Client: A tryptophan on one strand of the target, a hotdog fold thioesterase from Erythrobacteraceae, stands out at this site. How does the starting nanobody meet it?

Target sequence: MGLRMLDQHMNYRDMAHGGVLSTFADVAMSWQVHASEDPPLPVSTITLAVNFLAPARLGDWLVADMRIDRLGKRVAYCSGHILRGEEVLATATASFAVIRRI

Starting nanobody: QVQLQESGGGLVQAGDSLRLSCAASGRTFSINAMGWFRQAPGKEREFVAASGRNTYYADSVKGRFTISRNNAKNTVYLQMNSLKPEDTAVYYCVAAQMFLSIGGIEIFIAPYWGQGTQVTVSS

Consultant: That is target Trp61, numbering each chain sequentially rather than by an antibody scheme. The binder's framework, CDR2 and CDR3 gather around it. CDR3 also pairs its backbone with that strand and reaches helical target residues, including Phe24 and Trp31. Every structure and binding effect here is inferred by computation, not observed.

Client: The first mutant combines G104E, E106P and I109F in CDR3. Binder Gly104 makes a backbone hydrogen bond with target Gly59. Glu106 does likewise with target Asp60 and Leu62 while touching Trp61, and Ile109 meets target Ala28 and Trp31.

Consultant: These mutations are expected to reduce affinity. No reliable pose emerges. Proline lacks the amide hydrogen used in strand pairing, a plausible cause, though its effect is not isolated.

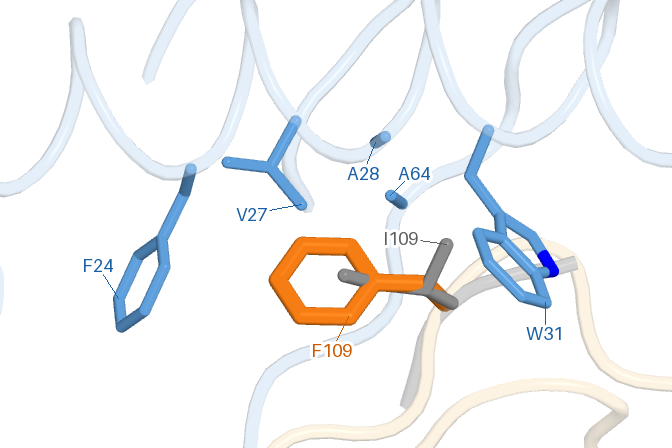
I109F is overlaid on the earlier pose, old side chain gray and new orange, with target residues including Ala28 and Trp31 in blue. Here and below, any dashes link polar atoms that lie close in one sampled model; only those that persist from model to model count as bonds in the text.

Client: What about F99Y, I105L and F108N? Both binder phenylalanines touch Trp61, and Phe108 pairs with the target backbone at Leu62 and Ala64. Binder Ile105 lies among target Ala16, Phe24, Ala56, Arg57 and Leu62.

Consultant: Reduced affinity is expected. The binder's placement is uncertain, so a poorer nonpolar fit is only a guess.

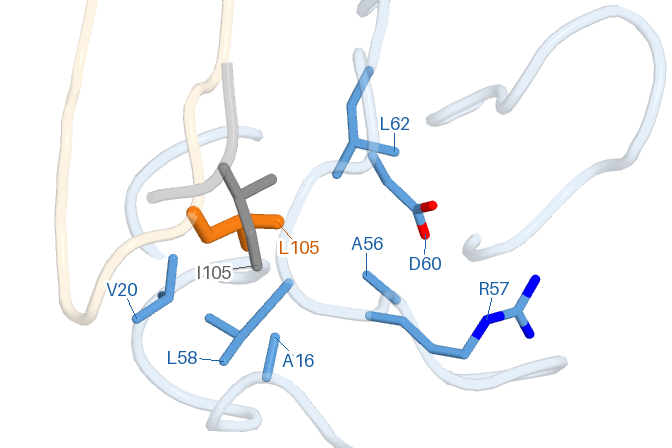
I105L is shown with target Ala16, Ala56, Arg57 and Leu62.

Client: And Y56F, I102V and I107F? CDR2's Tyr56 rests against Trp61. In CDR3, Ile102 touches target Val20, Thr23 and Phe24, and Ile107 contacts target Phe24, Leu62, Val63, Ala64 and Ile82.

Consultant: This set is also expected to reduce affinity, and it yields no dependable structure. A ring at 107 may crowd the space between helix and strand.

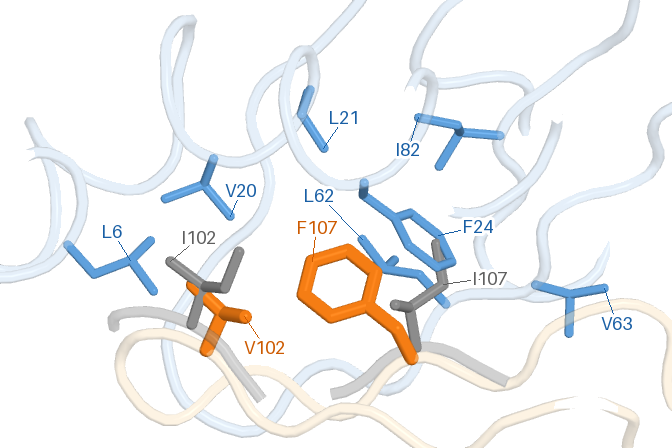
I107F and I102V appear near target Val20, Phe24, Leu62 and Ile82.

Client: Suppose I107F comes with Y56I, beside Trp61, and M98W, where the binder's methionine touches target Trp31.

Consultant: The expected result is reduced affinity, with the pose unresolved. Phe107 is a shared suspect, but neither mutant separates it from its companions.

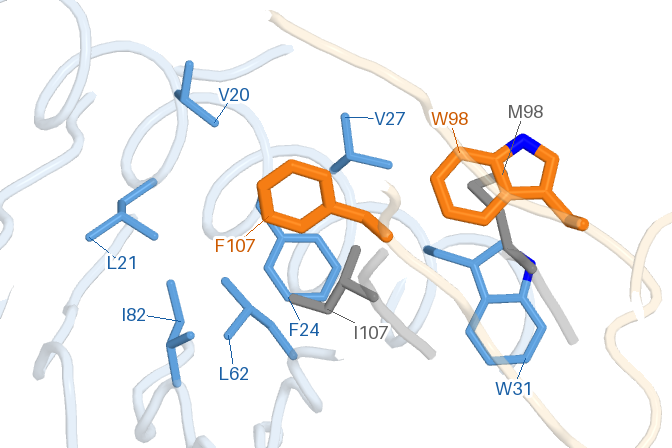
I107F and M98W are drawn with target Phe24, Val27, Trp31 and Leu62.

Client: How does I109F fare alone, replacing the isoleucine against target Ala28 and Trp31?

Consultant: By itself it is expected to reduce affinity. There are no trustworthy new contacts to inspect, but phenylalanine may be too bulky against this helix.

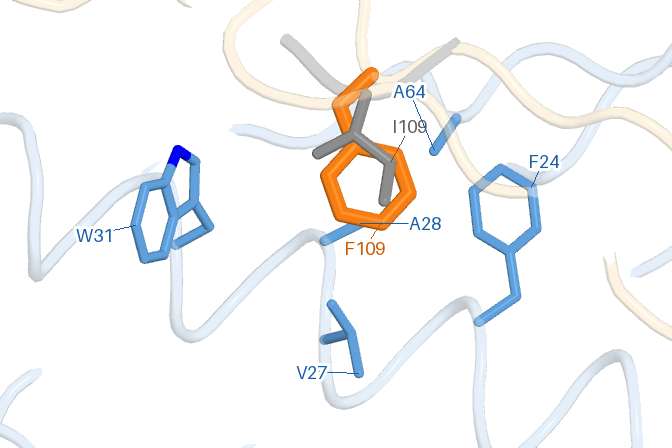
I109F is shown beside target Val27, Ala28 and Trp31.

Client: Consider E106Q, I107V and F108L. Binder Glu106 and Phe108 pair with the target strand and touch Trp61, while Ile107 between them faces target Phe24.

Consultant: Together they are expected to enhance affinity greatly, and this becomes the working design. The backbone pairing persists, and Gln106 adds a hydrogen bond to Trp61. Val107 keeps its predecessor's contacts except target Ile82, while Leu108 does not touch Trp61 in this model. The added bond and smaller side chains may seat the loop better, but no single mutation can take the credit.

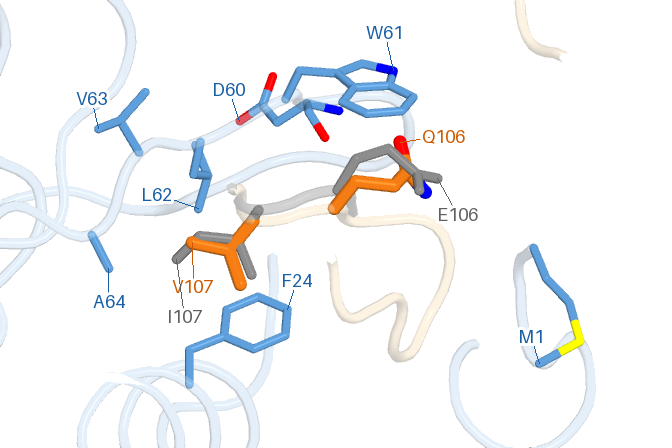
I107V and E106Q appear with target Phe24 and Asp60 through Ala64.

Client: From there, what does L108K do? The leucine's steady contacts are backbone bonds to target Leu62 and Ala64.

Consultant: It is expected to reduce affinity sharply, and no convincing pose remains. The side chain seems to matter too, perhaps because a charge is poorly accommodated near target Trp61 and Val63.

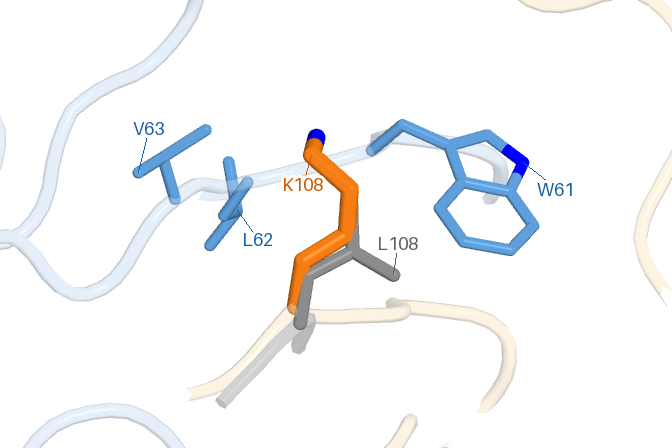
L108K is drawn beside target Trp61, Leu62 and Val63.

Client: And F99I? In the working design, binder Phe99 has no consistent contact with the target.

Consultant: This mutation is expected to enhance affinity and is carried forward. Ile99 lies against Trp61, suggesting that a compact branched side chain fits beside the indole more readily than a ring.

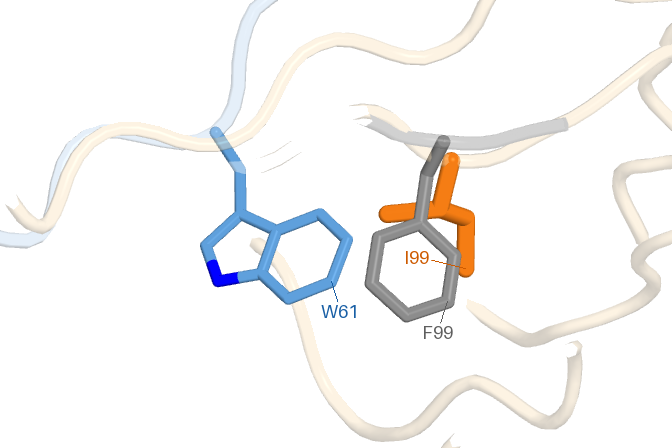
F99I is shown with target Trp61.

Client: Next come A50P, L100Q and I109H. CDR2's Ala50 touches Trp61. In CDR3, Leu100 covers target Phe24 and Val27, and Ile109 now meets only target Ala28.

Consultant: A large reduction in affinity is expected. Binder Pro50 and Tyr56 lose touch with Trp61, and Gln106 loses its hydrogen bond to it. Gln100 keeps the leucine's neighbors, His109 bonds to target Ala28's backbone and touches Gln32, and binder Met98 reaches Val27. Those gains probably cannot offset disrupted packing around Trp61 and polar groups on a nonpolar surface.

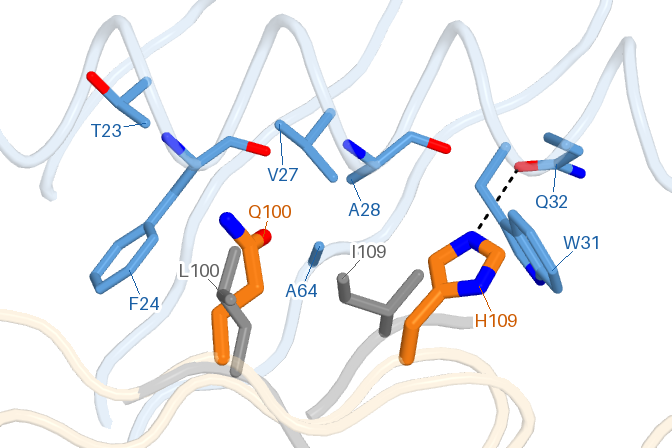
I109H and L100Q appear with target Phe24, Val27, Ala28 and Gln32.

Client: What about V107Q alone? The valine sits among target Phe24, Leu62, Val63 and Ala64.

Consultant: Glutamine there is expected to reduce affinity severely. The binder cannot be placed with confidence, but burying an amide among hydrophobic side chains is a likely cost.

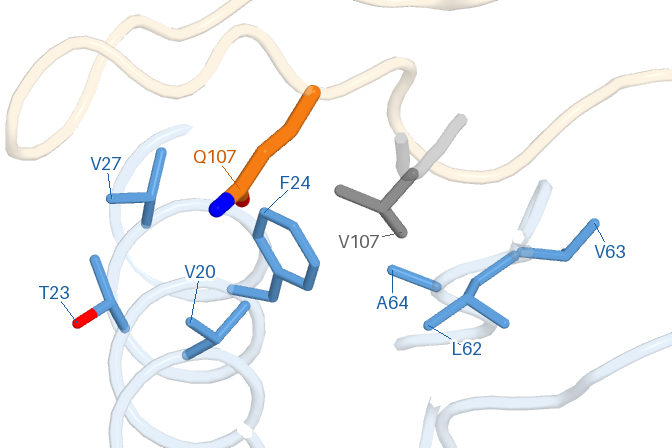
V107Q is overlaid on the earlier pose near target Phe24, Leu62, Val63 and Ala64.

Client: Take N32D in CDR1, N54S in CDR2 and M98L in CDR3. Neither asparagine steadily contacts the target, and the methionine touches Trp31.

Consultant: Enhanced affinity is expected, so all three join the working design. None of the new residues holds a steady target contact, so the contacts leave the gain unexplained.

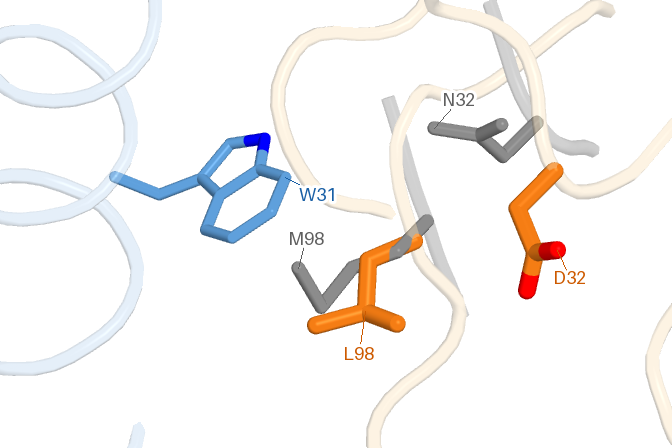
M98L and N32D are shown with target Trp31.

Client: How about I102V, Q106R and V107T? Binder Ile102 touches target Val20, Thr23 and Phe24, Gln106 bonds to Trp61, and Val107 occupies its hydrophobic pocket.

Consultant: They are expected to reduce affinity substantially. Val102 no longer reaches Thr23, and Arg106 keeps the backbone pairing but lacks the bond to Trp61. In the framework, Phe37 leaves Trp61 while Trp113 gains target Val63. Thr107 retains the valine's contacts, though burying its hydroxyl may add to the cost.

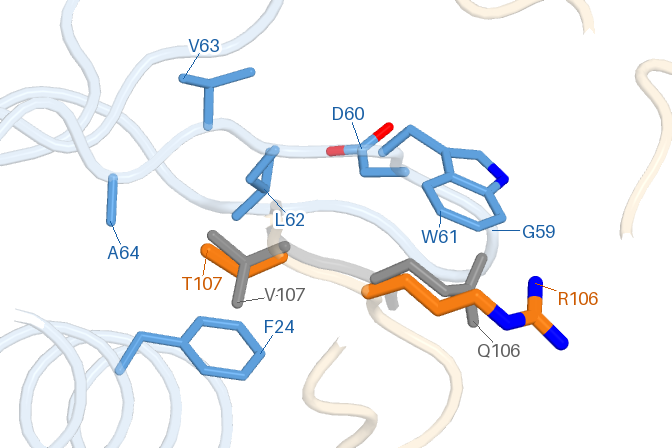
V107T and Q106R are drawn with target Phe24, Asp60, Trp61 and Leu62.

Client: And Y56T, I109L and P111G? Binder Tyr56 touches Trp61, Ile109 now contacts target Val27 and Ala28, and CDR3's Pro111 rests on target Val63.

Consultant: Expected affinity is greatly reduced. Thr56 still touches Trp61 and Leu109 adds target Trp31, but neither Gly111 nor Val107 holds Val63. Trading rigid proline for flexible glycine may loosen the loop, although the other mutations could contribute.

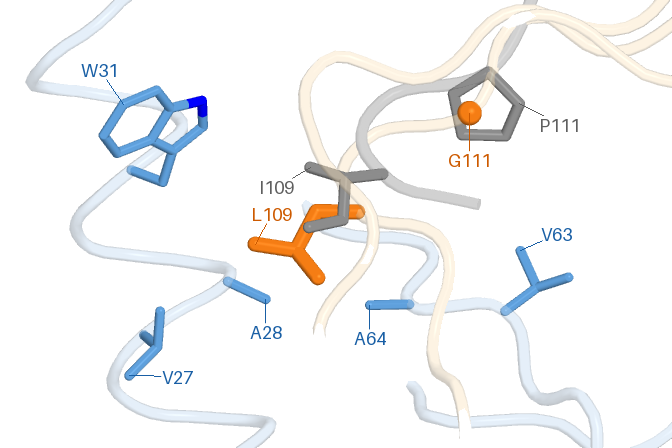
I109L and P111G appear with target Val27, Ala28, Trp31 and Val63.

Client: What happens with Y56F, Q106K and L108I? All three binder residues now touch Trp61, and the latter two pair with the target backbone.

Consultant: This mutant is expected to reduce affinity. Those contacts survive, but Lys106 lacks glutamine's hydrogen bond to Trp61, and binder Phe37 loses contact with that ring. The echo of Arg106 suggests that glutamine suits this position better than a cation.

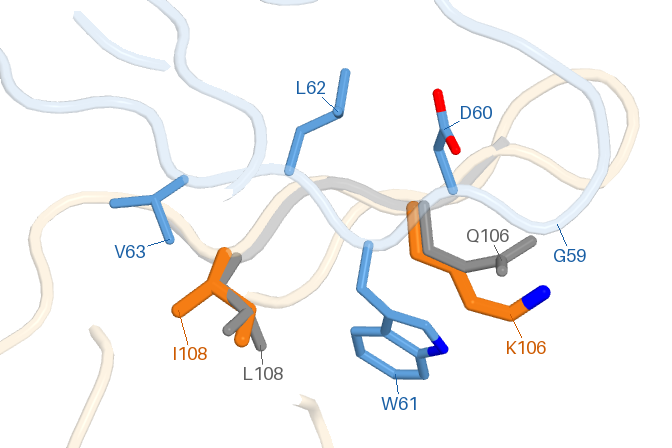
Q106K and L108I are shown along target Gly59 through Val63.

Client: Consider Q97V, I102Y and V107F. CDR3's Gln97 touches target Trp31, Ile102 lies on target Val20, Thr23 and Phe24, and Val107 sits between Phe24 and the strand.

Consultant: Here the expectation is reduced affinity. Val97 keeps Trp31, but the pose shifts. Tyr102 retains only Val20, and Phe107 trades target Val63 and Ala64 for Val20 and Leu21. Binder Leu100 leaves the helix and Phe37 leaves Trp61, while contacts form elsewhere with target Asp38 and Glu86. The two rings may be too large for the original fit.

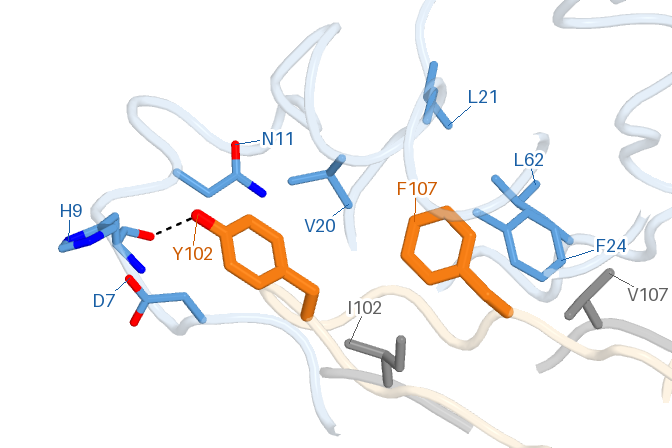
V107F and I102Y are drawn with target Val20, Leu21, Phe24 and Leu62.

Client: What of F29S, at a CDR1 position without steady target contact?

Consultant: It is expected to leave affinity about unchanged and is not carried forward. Serine makes no steady contact either, which probably explains why.

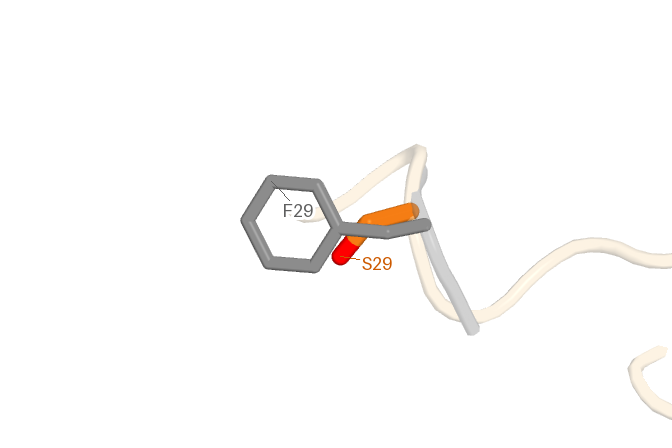
F29S is shown with no target residue close enough to draw.

Client: Which design comes out best overall?

Consultant: The one carrying N32D, N54S, M98L, F99I, E106Q, I107V and F108L. Its interface is confidently modelled, and the mutations together are expected to enhance affinity greatly over the start.

Final nanobody: QVQLQESGGGLVQAGDSLRLSCAASGRTFSIDAMGWFRQAPGKEREFVAASGRSTYYADSVKGRFTISRNNAKNTVYLQMNSLKPEDTAVYYCVAAQLILSIGGIQVLIAPYWGQGTQVTVSS

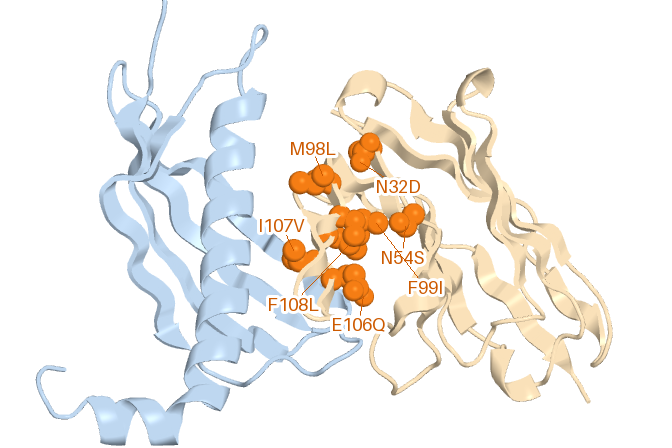
The whole final complex shows the target in pale blue and the binder in pale orange, with side chains that differ from the start as orange spheres.

Client: So what does this target want from a binder?

Consultant: The predictions favor a CDR3 whose backbone at 104, 106 and 108 pairs with target Gly59, Asp60, Leu62 and Ala64. They favor enclosing Trp61 with binder Phe37, Phe47, Ala50, Tyr56, Ile99 and Leu108, plus a hydrogen bond from neutral Gln106. Aliphatic binder residues Leu100, Ile102, Ile105, Val107 and Ile109 cover the surface around target Phe24 and Val27, and Pro111 rests on target Val63.

Single mutations argue against phenylalanine at 99 or 109, glutamine at 107 and lysine at 108. Combined mutants caution, less directly, against rings at 102 or 107, proline at 50 or 106, cations at 106 and glycine at 111.